Nanobody edits at a surface of a PTS sugar transporter subunit IIA

The target is subunit IIA of a PTS sugar transporter from Anaerococcus, or possibly one domain of it, and the binder is a nanobody.

Target sequence: MLSDILFLERMSKVDKVNDWETAIEIATKPLIDDESVKSEYVNDMISSINKYGPYIVIDDYIAIPHAISEENVNKQSMSLLSIKEPVDLLGNPVKLFIVLAPEDRDSHMQSLAELSELLMDEEKKDIFINGSLEEINELIKKGA

Starting design: EVQLVESGGGLVQAGGSLRLSCVASGIRLNTLRMAWYRQPPGNERDWVATIALGKTEYADSVKGRFTVSRDNAKNTLYLQMNSLEPEDTATYYCWDSLYMIWGQGTLVTVSS

Predicted complex (target, then binder):
Amino acid sequence: MLSDILFLERMSKVDKVNDWETAIEIATKPLIDDESVKSEYVNDMISSINKYGPYIVIDDYIAIPHAISEENVNKQSMSLLSIKEPVDLLGNPVKLFIVLAPEDRDSHMQSLAELSELLMDEEKKDIFINGSLEEINELIKKGA
Amino acid sequence: EVQLVESGGGLVQAGGSLRLSCVASGIRLNTLRMAWYRQPPGNERDWVATIALGKTEYADSVKGRFTVSRDNAKNTLYLQMNSLEPEDTATYYCWDSLYMIWGQGTLVTVSS
């Protein structure tokens, strides 16, 4: 269930960040604090983006930072950062960073499927991008 | 084992059509972003097309001629290639951004 790995305590909302690297750091902080990932996982994600380009941008304003890192992910988890003012990610404006920390290659498939269904609905997608954390959390708890 | 397997390549005359398939095994095709790339002989891999959340994007050189689509029930990503030109000759690869894996490739040869 998506709600088991992405919940209100793992969500943050800010008005502005300086760059996309900082956005990923801020987004990942709740997972570092609860020991779901090591702090080095931030560097794994940033390195992957620098190597492969902005592949993590999946729609207008939405990025899902992730890396395959067996040593720096302790358990499957997700976090979310909503930003009022768009951040440039290698030529792509982003307002929503959803960090994905897969424990292995297959561990996140159901949760990602649930997230994808929510984001394919235009009204629900707008709530994720522009809504309050409480509204986002209610969508996740309610399901697709 | 998680794998992507391309098929549908072959020899085709200029102006012809081919449909490439990329079948996933060991996983469900439920990724947010997948892409097709191609590697012309003696060159580097070039981006061709991307599909994410039902939104598609294409390289300028193929726009209007190629169509990417996804059939989740068949666990398959497709690339429909129409109006093929000799410059489209390449090994075609599918790529999954979530698992960061490549298929092994399928060769397309377009003869003039």

Residues are numbered sequentially along each chain, without an antibody scheme. The site comprises a helical stretch of the target from His108 to Met120 and neighbouring loops carrying Tyr55, Ile58, Asp60, His66 and Arg105. The binder's CDR1 begins against the helical stretch, CDR2 near Ile58 and Asp60, and CDR3 near Tyr55, His66 and Arg105. All structures and binding effects described here are computed, not measured.

1. Of the starting design and the I27E+L32N+Y99M variant, the better predicted binder is the starting design, which remains the working design. Its Leu32 sits among the target's Ile58, Ile64, Leu112 and Ser116, while its Ile27 and Tyr99 both lean on target Met109. The variant cannot be placed reliably, but polar groups at 27 and 32 plausibly suit these greasy surfaces poorly.

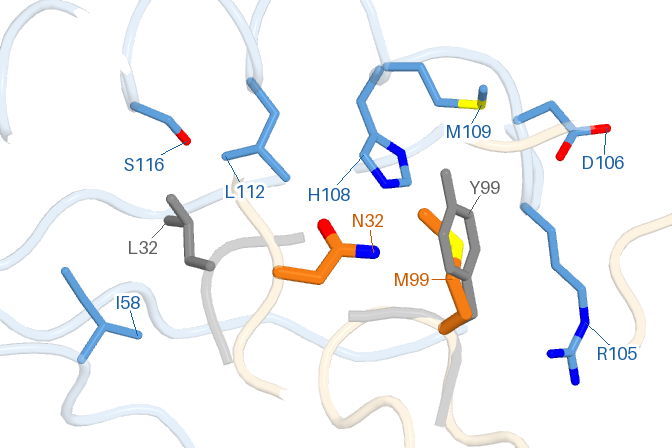
Y99M and L32N laid onto the earlier pose near target Ile58, Met109 and Leu112, with old side chains gray, new ones orange and target residues blue. Dashes in these pictures mark polar contacts in a single prediction; a bond that most other predictions lack is treated as absent in the text.

2. According to the prediction, I27P+L53F+I101T makes the binder worse at holding the target, and it is dropped. Binder Leu53 lies against target Ile58, Asp59, Leu119 and Met120, whereas binder Ile101 only grazes target Arg105. With no dependable pose, crowding by phenylalanine and a backbone constrained by proline are both only possibilities.

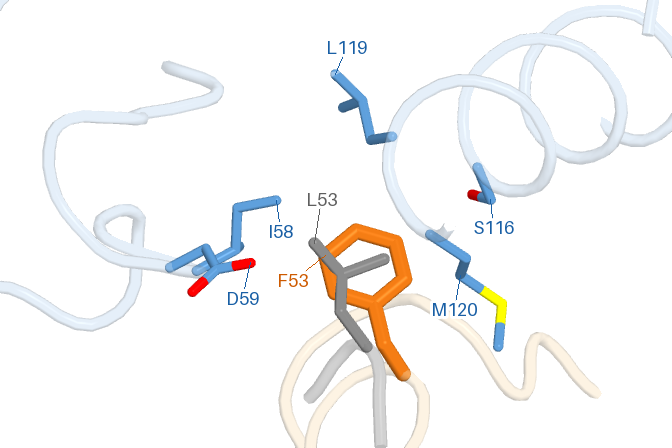
L53F beside target Ile58, Asp59, Leu119 and Met120.

3. If L98Y+M100L goes ahead, the working design is predicted to be outperformed, so both edits are carried forward. Binder Tyr98 keeps the leucine's contacts with target His66 and Leu112, reaches the target's Leu100, and hydrogen-bonds through its backbone to His66. The binder's own Leu100 touches target Tyr55 as well as Tyr52, the methionine's partner. Fuller packing at either position could explain the gain.

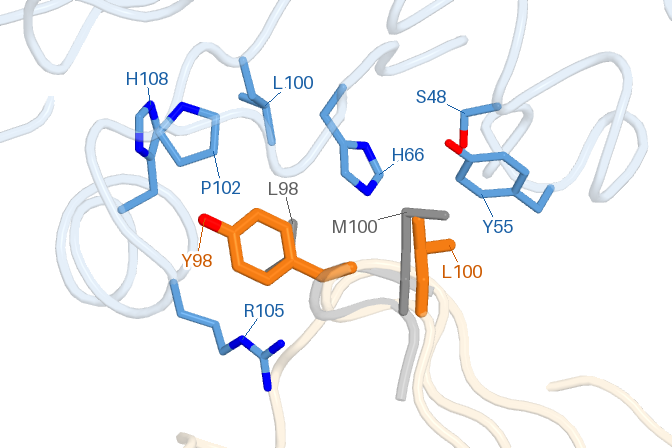
L98Y and M100L with target Tyr55, His66, Leu100 and His108.

4. Between the working design and the L32I+L100M variant, the prediction favors the working design. The variant's placement is uncertain. Isoleucine is as hydrophobic as leucine but branches nearer the backbone, which may fit less well against target Ile58, Ile64 and Leu112. Restoring methionine at binder position 100 may also forfeit the contact with target Tyr55.

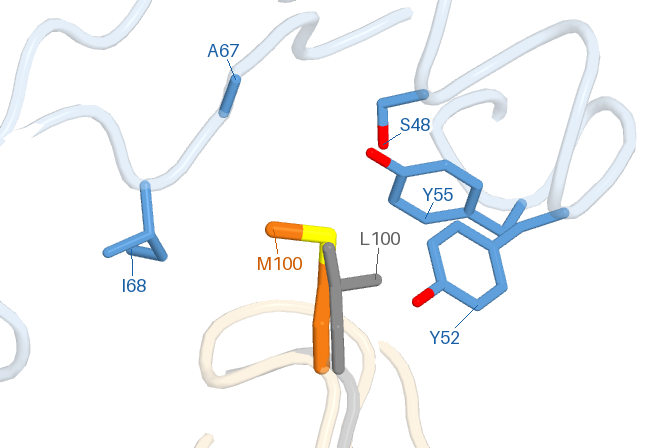
L100M near target Ser48, Tyr52 and Tyr55.

5. N30T+L32K+S97N is predicted to leave the binder far worse at holding the target, and it is set aside. Binder Asn30 only brushes the target, but Ser97 lies against target Tyr55, and Leu32 occupies the hydrophobic patch. No trustworthy pose emerges. Burying a lysine charge in that patch would be costly, and asparagine may crowd Tyr55.

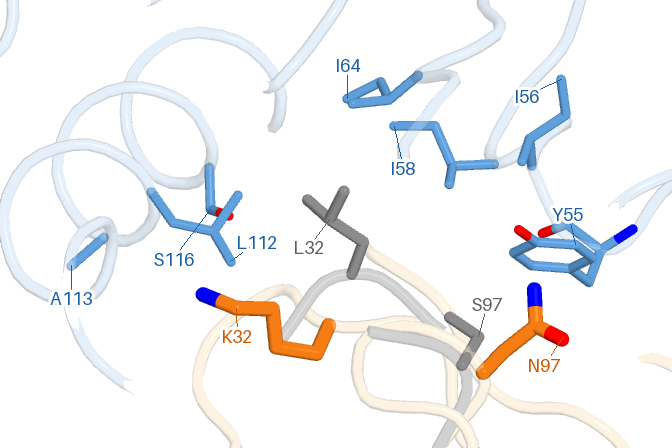
S97N and L32K laid onto the earlier pose near target Tyr55, Ile58, Ile64 and Leu112.

6. With S97T+Y98K, the working design is expected to remain much the better binder. The edits add a methyl group beside target Tyr55 and replace the ring lying on target His66, Leu100 and Leu112 with a flexible, charged chain. Either could disturb the seating of CDR3, although the model settles on no arrangement that would distinguish them.

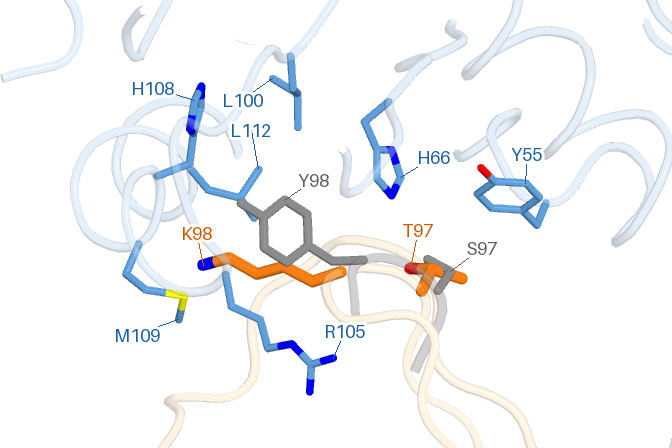
Y98K and S97T laid onto the earlier pose near target Tyr55, His66, Leu100 and Leu112.

7. Of the working design and the L32S+L53F variant, the better predicted binder is the working design, by a wide margin. Both original leucines touch target Ile58, with Leu53 extending to target Leu119 and Met120. Serine probably leaves hydrophobic surface uncovered, while phenylalanine may be awkward in its place, but the modelled complex is too uncertain to confirm either.

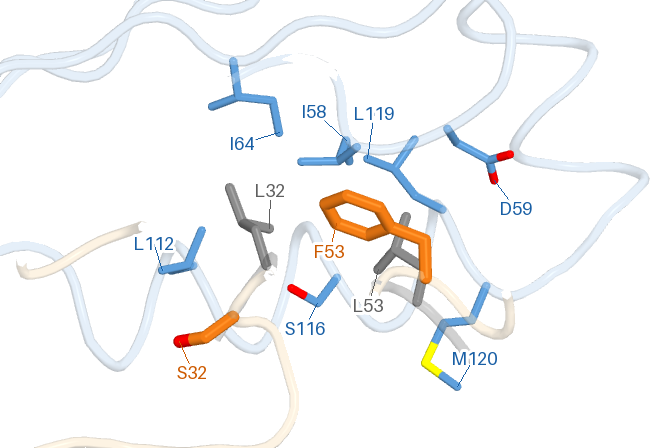
L53F and L32S laid onto the earlier pose near target Ile58, Leu112, Leu119 and Met120.

8. According to the prediction, L53Y+Y98H makes the binder far worse at holding the target, and neither edit is kept. No reliable pose is found. Histidine is smaller and more polar than tyrosine and may cover target Leu100 and Leu112 poorly. An aromatic ring at binder position 53 again accompanies a loss, though never as the only edit.

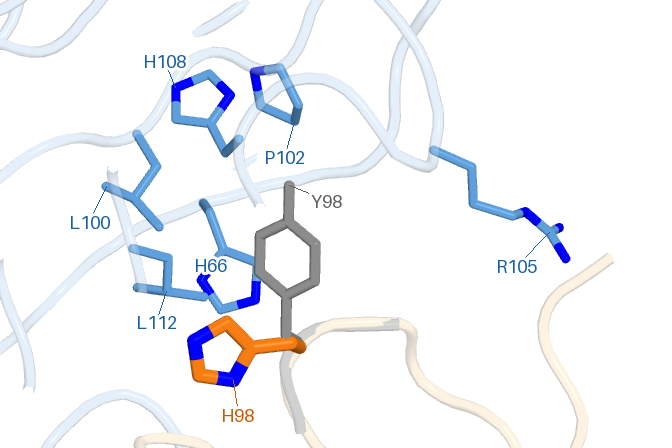
Y98H laid onto the earlier pose near target His66, Leu100 and Leu112.

9. If L32A+L100I is applied, the working design stays far ahead in predicted binding. Alanine removes most of the side chain that meets target Ile58, Ile64 and Leu112, and isoleucine changes the shape presented to target Tyr52 and Tyr55. The variant has no convincing placement, but its loss suggests that nonpolar character is insufficient without suitable size and shape.

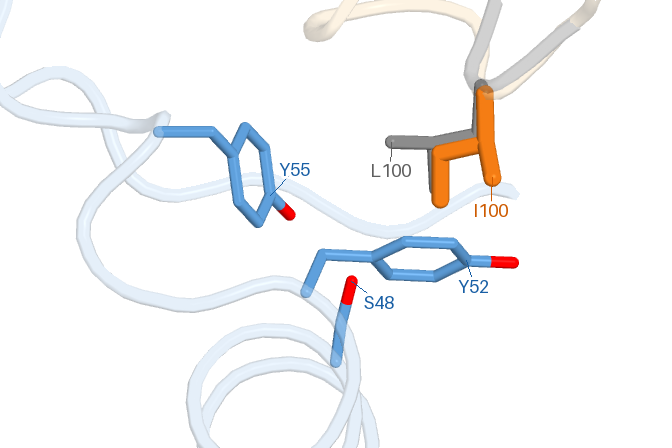
L100I laid onto the earlier pose near target Ser48, Tyr52 and Tyr55.

10. Of the working design and the G54R+S97G variant, the better predicted binder is the variant, which becomes the working design. Binder Gly54 has no steady partner, whereas Arg54 rests on target Met120, hydrogen-bonds to its backbone and forms a salt bridge with target Glu122. Binder Gly97 gives up packing on target Tyr55 but retains the backbone bond to His66, and binder Arg33 gains a bond to the Tyr55 backbone. The added reach, the freed space or both may be responsible.

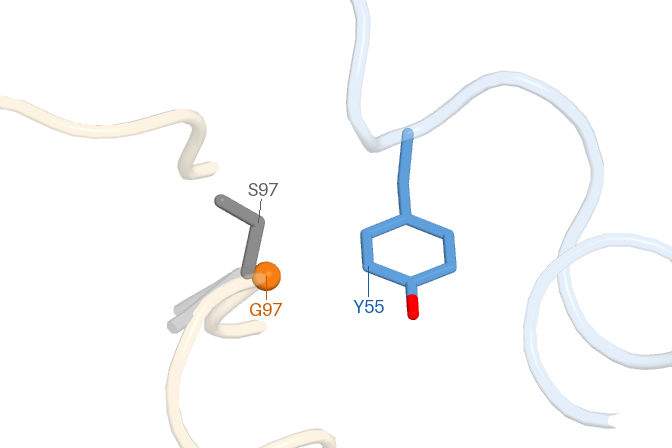
S97G beside target Tyr55.

11. According to the prediction, R33Y+Y98L leaves the binder about as good at holding the target, and the working design stands. Binder Tyr33 still lies on target Tyr55 but lacks the arginine's bonds to the Tyr55 and Val57 backbone. Binder Leu98 trades the ring's packing for contact with target Leu112 and a backbone bond to His66. Gains elsewhere, including a backbone bond between binder Leu53 and target Ile58, may offset the losses.

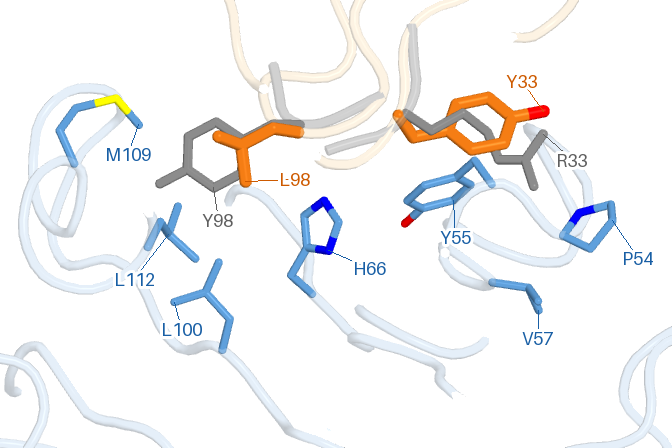
Y98L and R33Y with target Tyr55, Val57, His66 and Leu112.

12. If T31P+L32F+A52L goes ahead, the working design is predicted to be surpassed, and all three edits are adopted. Binder Phe32 adds target Ile64 and Ser116 to the leucine's contacts with Ile58 and Leu112. Binder Pro31 stays against target Ser116 but loses the threonine's hydrogen bond to it, while Leu52, like the alanine, touches target Ile58. Binder Gly97 also loses its bond to target His66. Better filling of the hydrophobic patch plausibly outweighs these losses, although no edit is isolated.

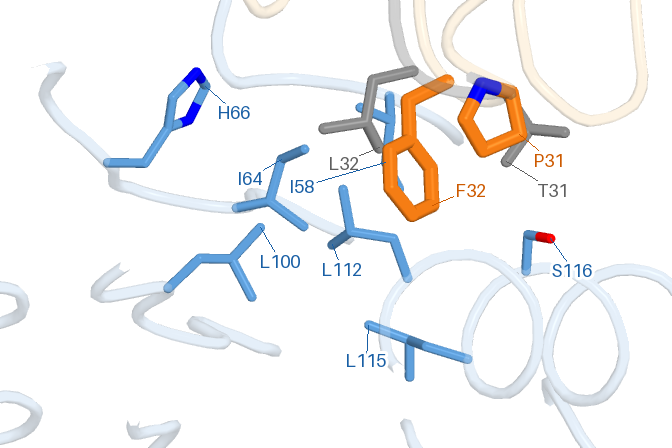
L32F and T31P with target Ile58, Ile64, Leu112 and Ser116.

13. Of the working design and the R28T+Y99H variant, neither is clearly the better predicted binder, so nothing is carried forward. Binder position 28 only skims target Met109 with either side chain. Binder His99 preserves the tyrosine's packing and hydrogen bond at target Arg105, exchanging contact with Ile68 for Met109. This near-even trade is consistent with the tie.

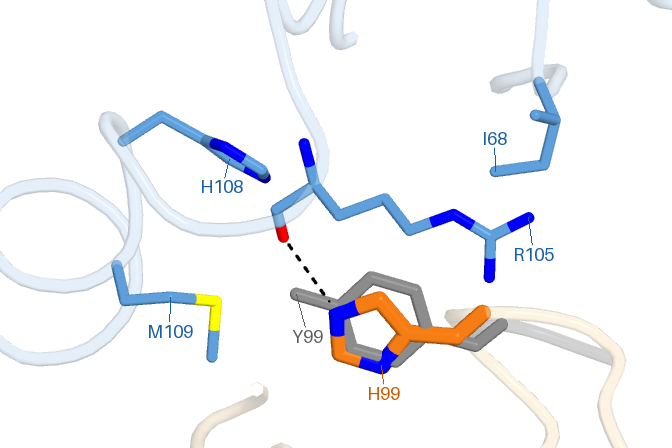
Y99H among target Ile68, Arg105, His108 and Met109.

14. According to the prediction, L52I+Y99H makes the binder better at holding the target, and both edits are retained. Binder Ile52 touches target Ile58 as the leucine does, and His99 repeats its contacts from the previous variant, so the edited residues explain little by themselves. The benefit may be indirect: binder Arg28 now lies on target Met109 and bonds through its backbone to Asp106, and binder Ile27 meets target Arg105. Binder Arg54, however, loses a salt bridge with target Asp59.

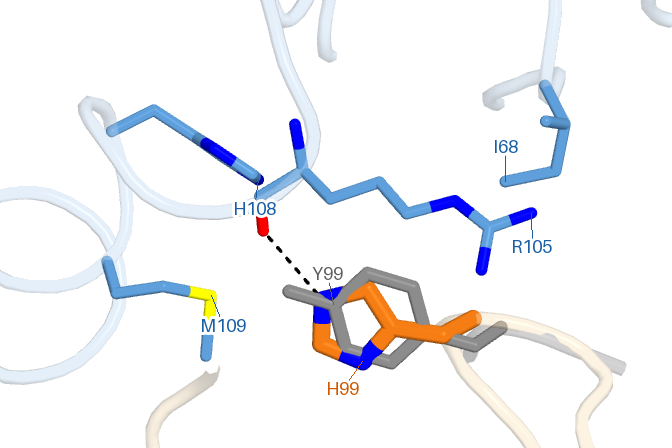
Y99H with target Ile68, Arg105, His108 and Met109.

15. If R28T+Y98L is applied, the working design remains the stronger predicted binder. Binder Thr28 keeps contact with target Met109 but loses the bonds to Asp106 and Gln110. Binder Leu98 no longer reaches target Ile64, Leu100 or His108, the last a hydrogen-bond partner of the tyrosine. Each edit has appeared in a tie, so their cost here may reflect the richer contacts that Arg28 and Tyr98 now make.

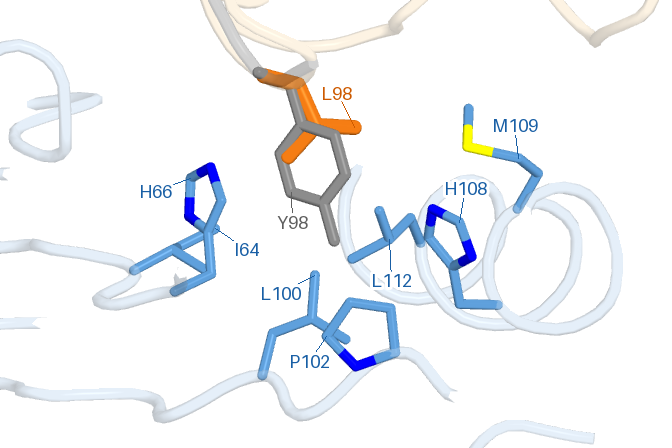
Y98L with target Ile64, His66, Leu100, His108 and Leu112.

16. Of the working design and the F32V+L100Y variant, the better predicted binder is the working design. Binder Val32 still meets target Ile58, Ile64 and Leu112 but falls short of Leu115 and Ser116. Binder Tyr100 has the same partners as the leucine, target Tyr52 and Tyr55. The contacts therefore point toward underfilling at position 32, without excluding a cost from the tyrosine.

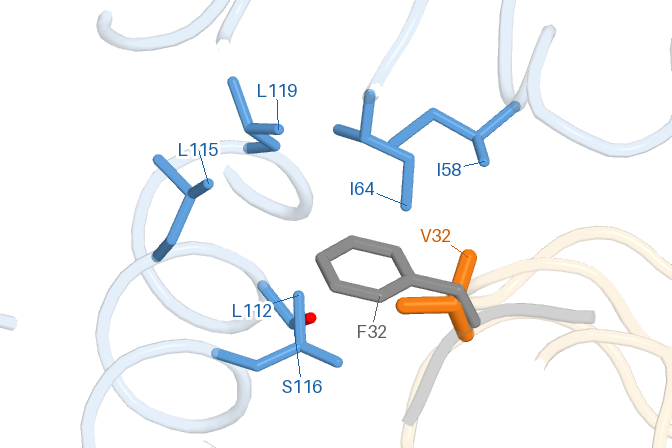
F32V among target Ile58, Ile64, Leu112, Leu115 and Ser116.

The best design overall is variant 14, which differs from the start by T31P+L32F+A52I+G54R+S97G+L98Y+Y99H+M100L. It is predicted to bind far better than the starting design, with moderate confidence in the modelled interface.

Final design: EVQLVESGGGLVQAGGSLRLSCVASGIRLNPFRMAWYRQPPGNERDWVATIILRKTEYADSVKGRFTVSRDNAKNTLYLQMNSLEPEDTATYYCWDGYHLIWGQGTLVTVSS

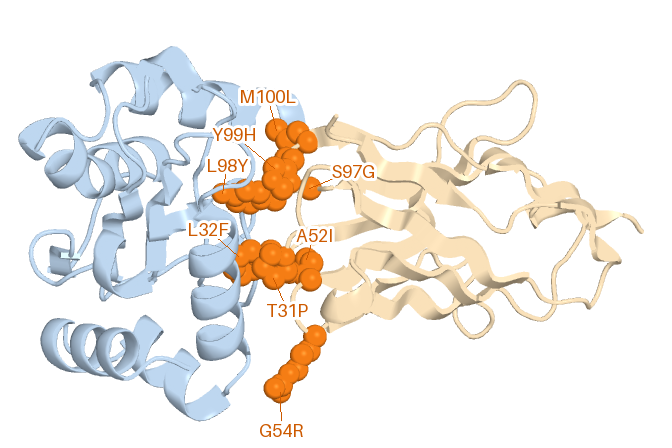
The whole final complex, with the target pale blue, the binder pale orange and side chains that differ from the start as orange spheres.

Because the edits come in groups, individual preferences remain inferences. The predictions favor a large hydrophobic side chain at binder position 32, with phenylalanine covering target Ile58, Ile64, Leu112 and Leu115, and tyrosine at 98, spanning target His66, Leu100 and His108. Around these they favor aliphatic residues at binder positions 52, 53 and 100, facing target Ile58, Met120 and the Tyr52 and Tyr55 pair respectively, with proline accommodated at 31, glycine at 97 and histidine at 99.

At the rim, the favored design uses long, basic side chains: binder Arg28 reaches target Gln110, Arg33 and Arg54 bond to the target's backbone, and Lys55 pairs with target Asp59 and Asp60. The predictions argue against small, polar, charged or beta-branched residues at binder position 32, aromatic rings at 53, anything larger than serine at 97, and lysine or histidine at 98.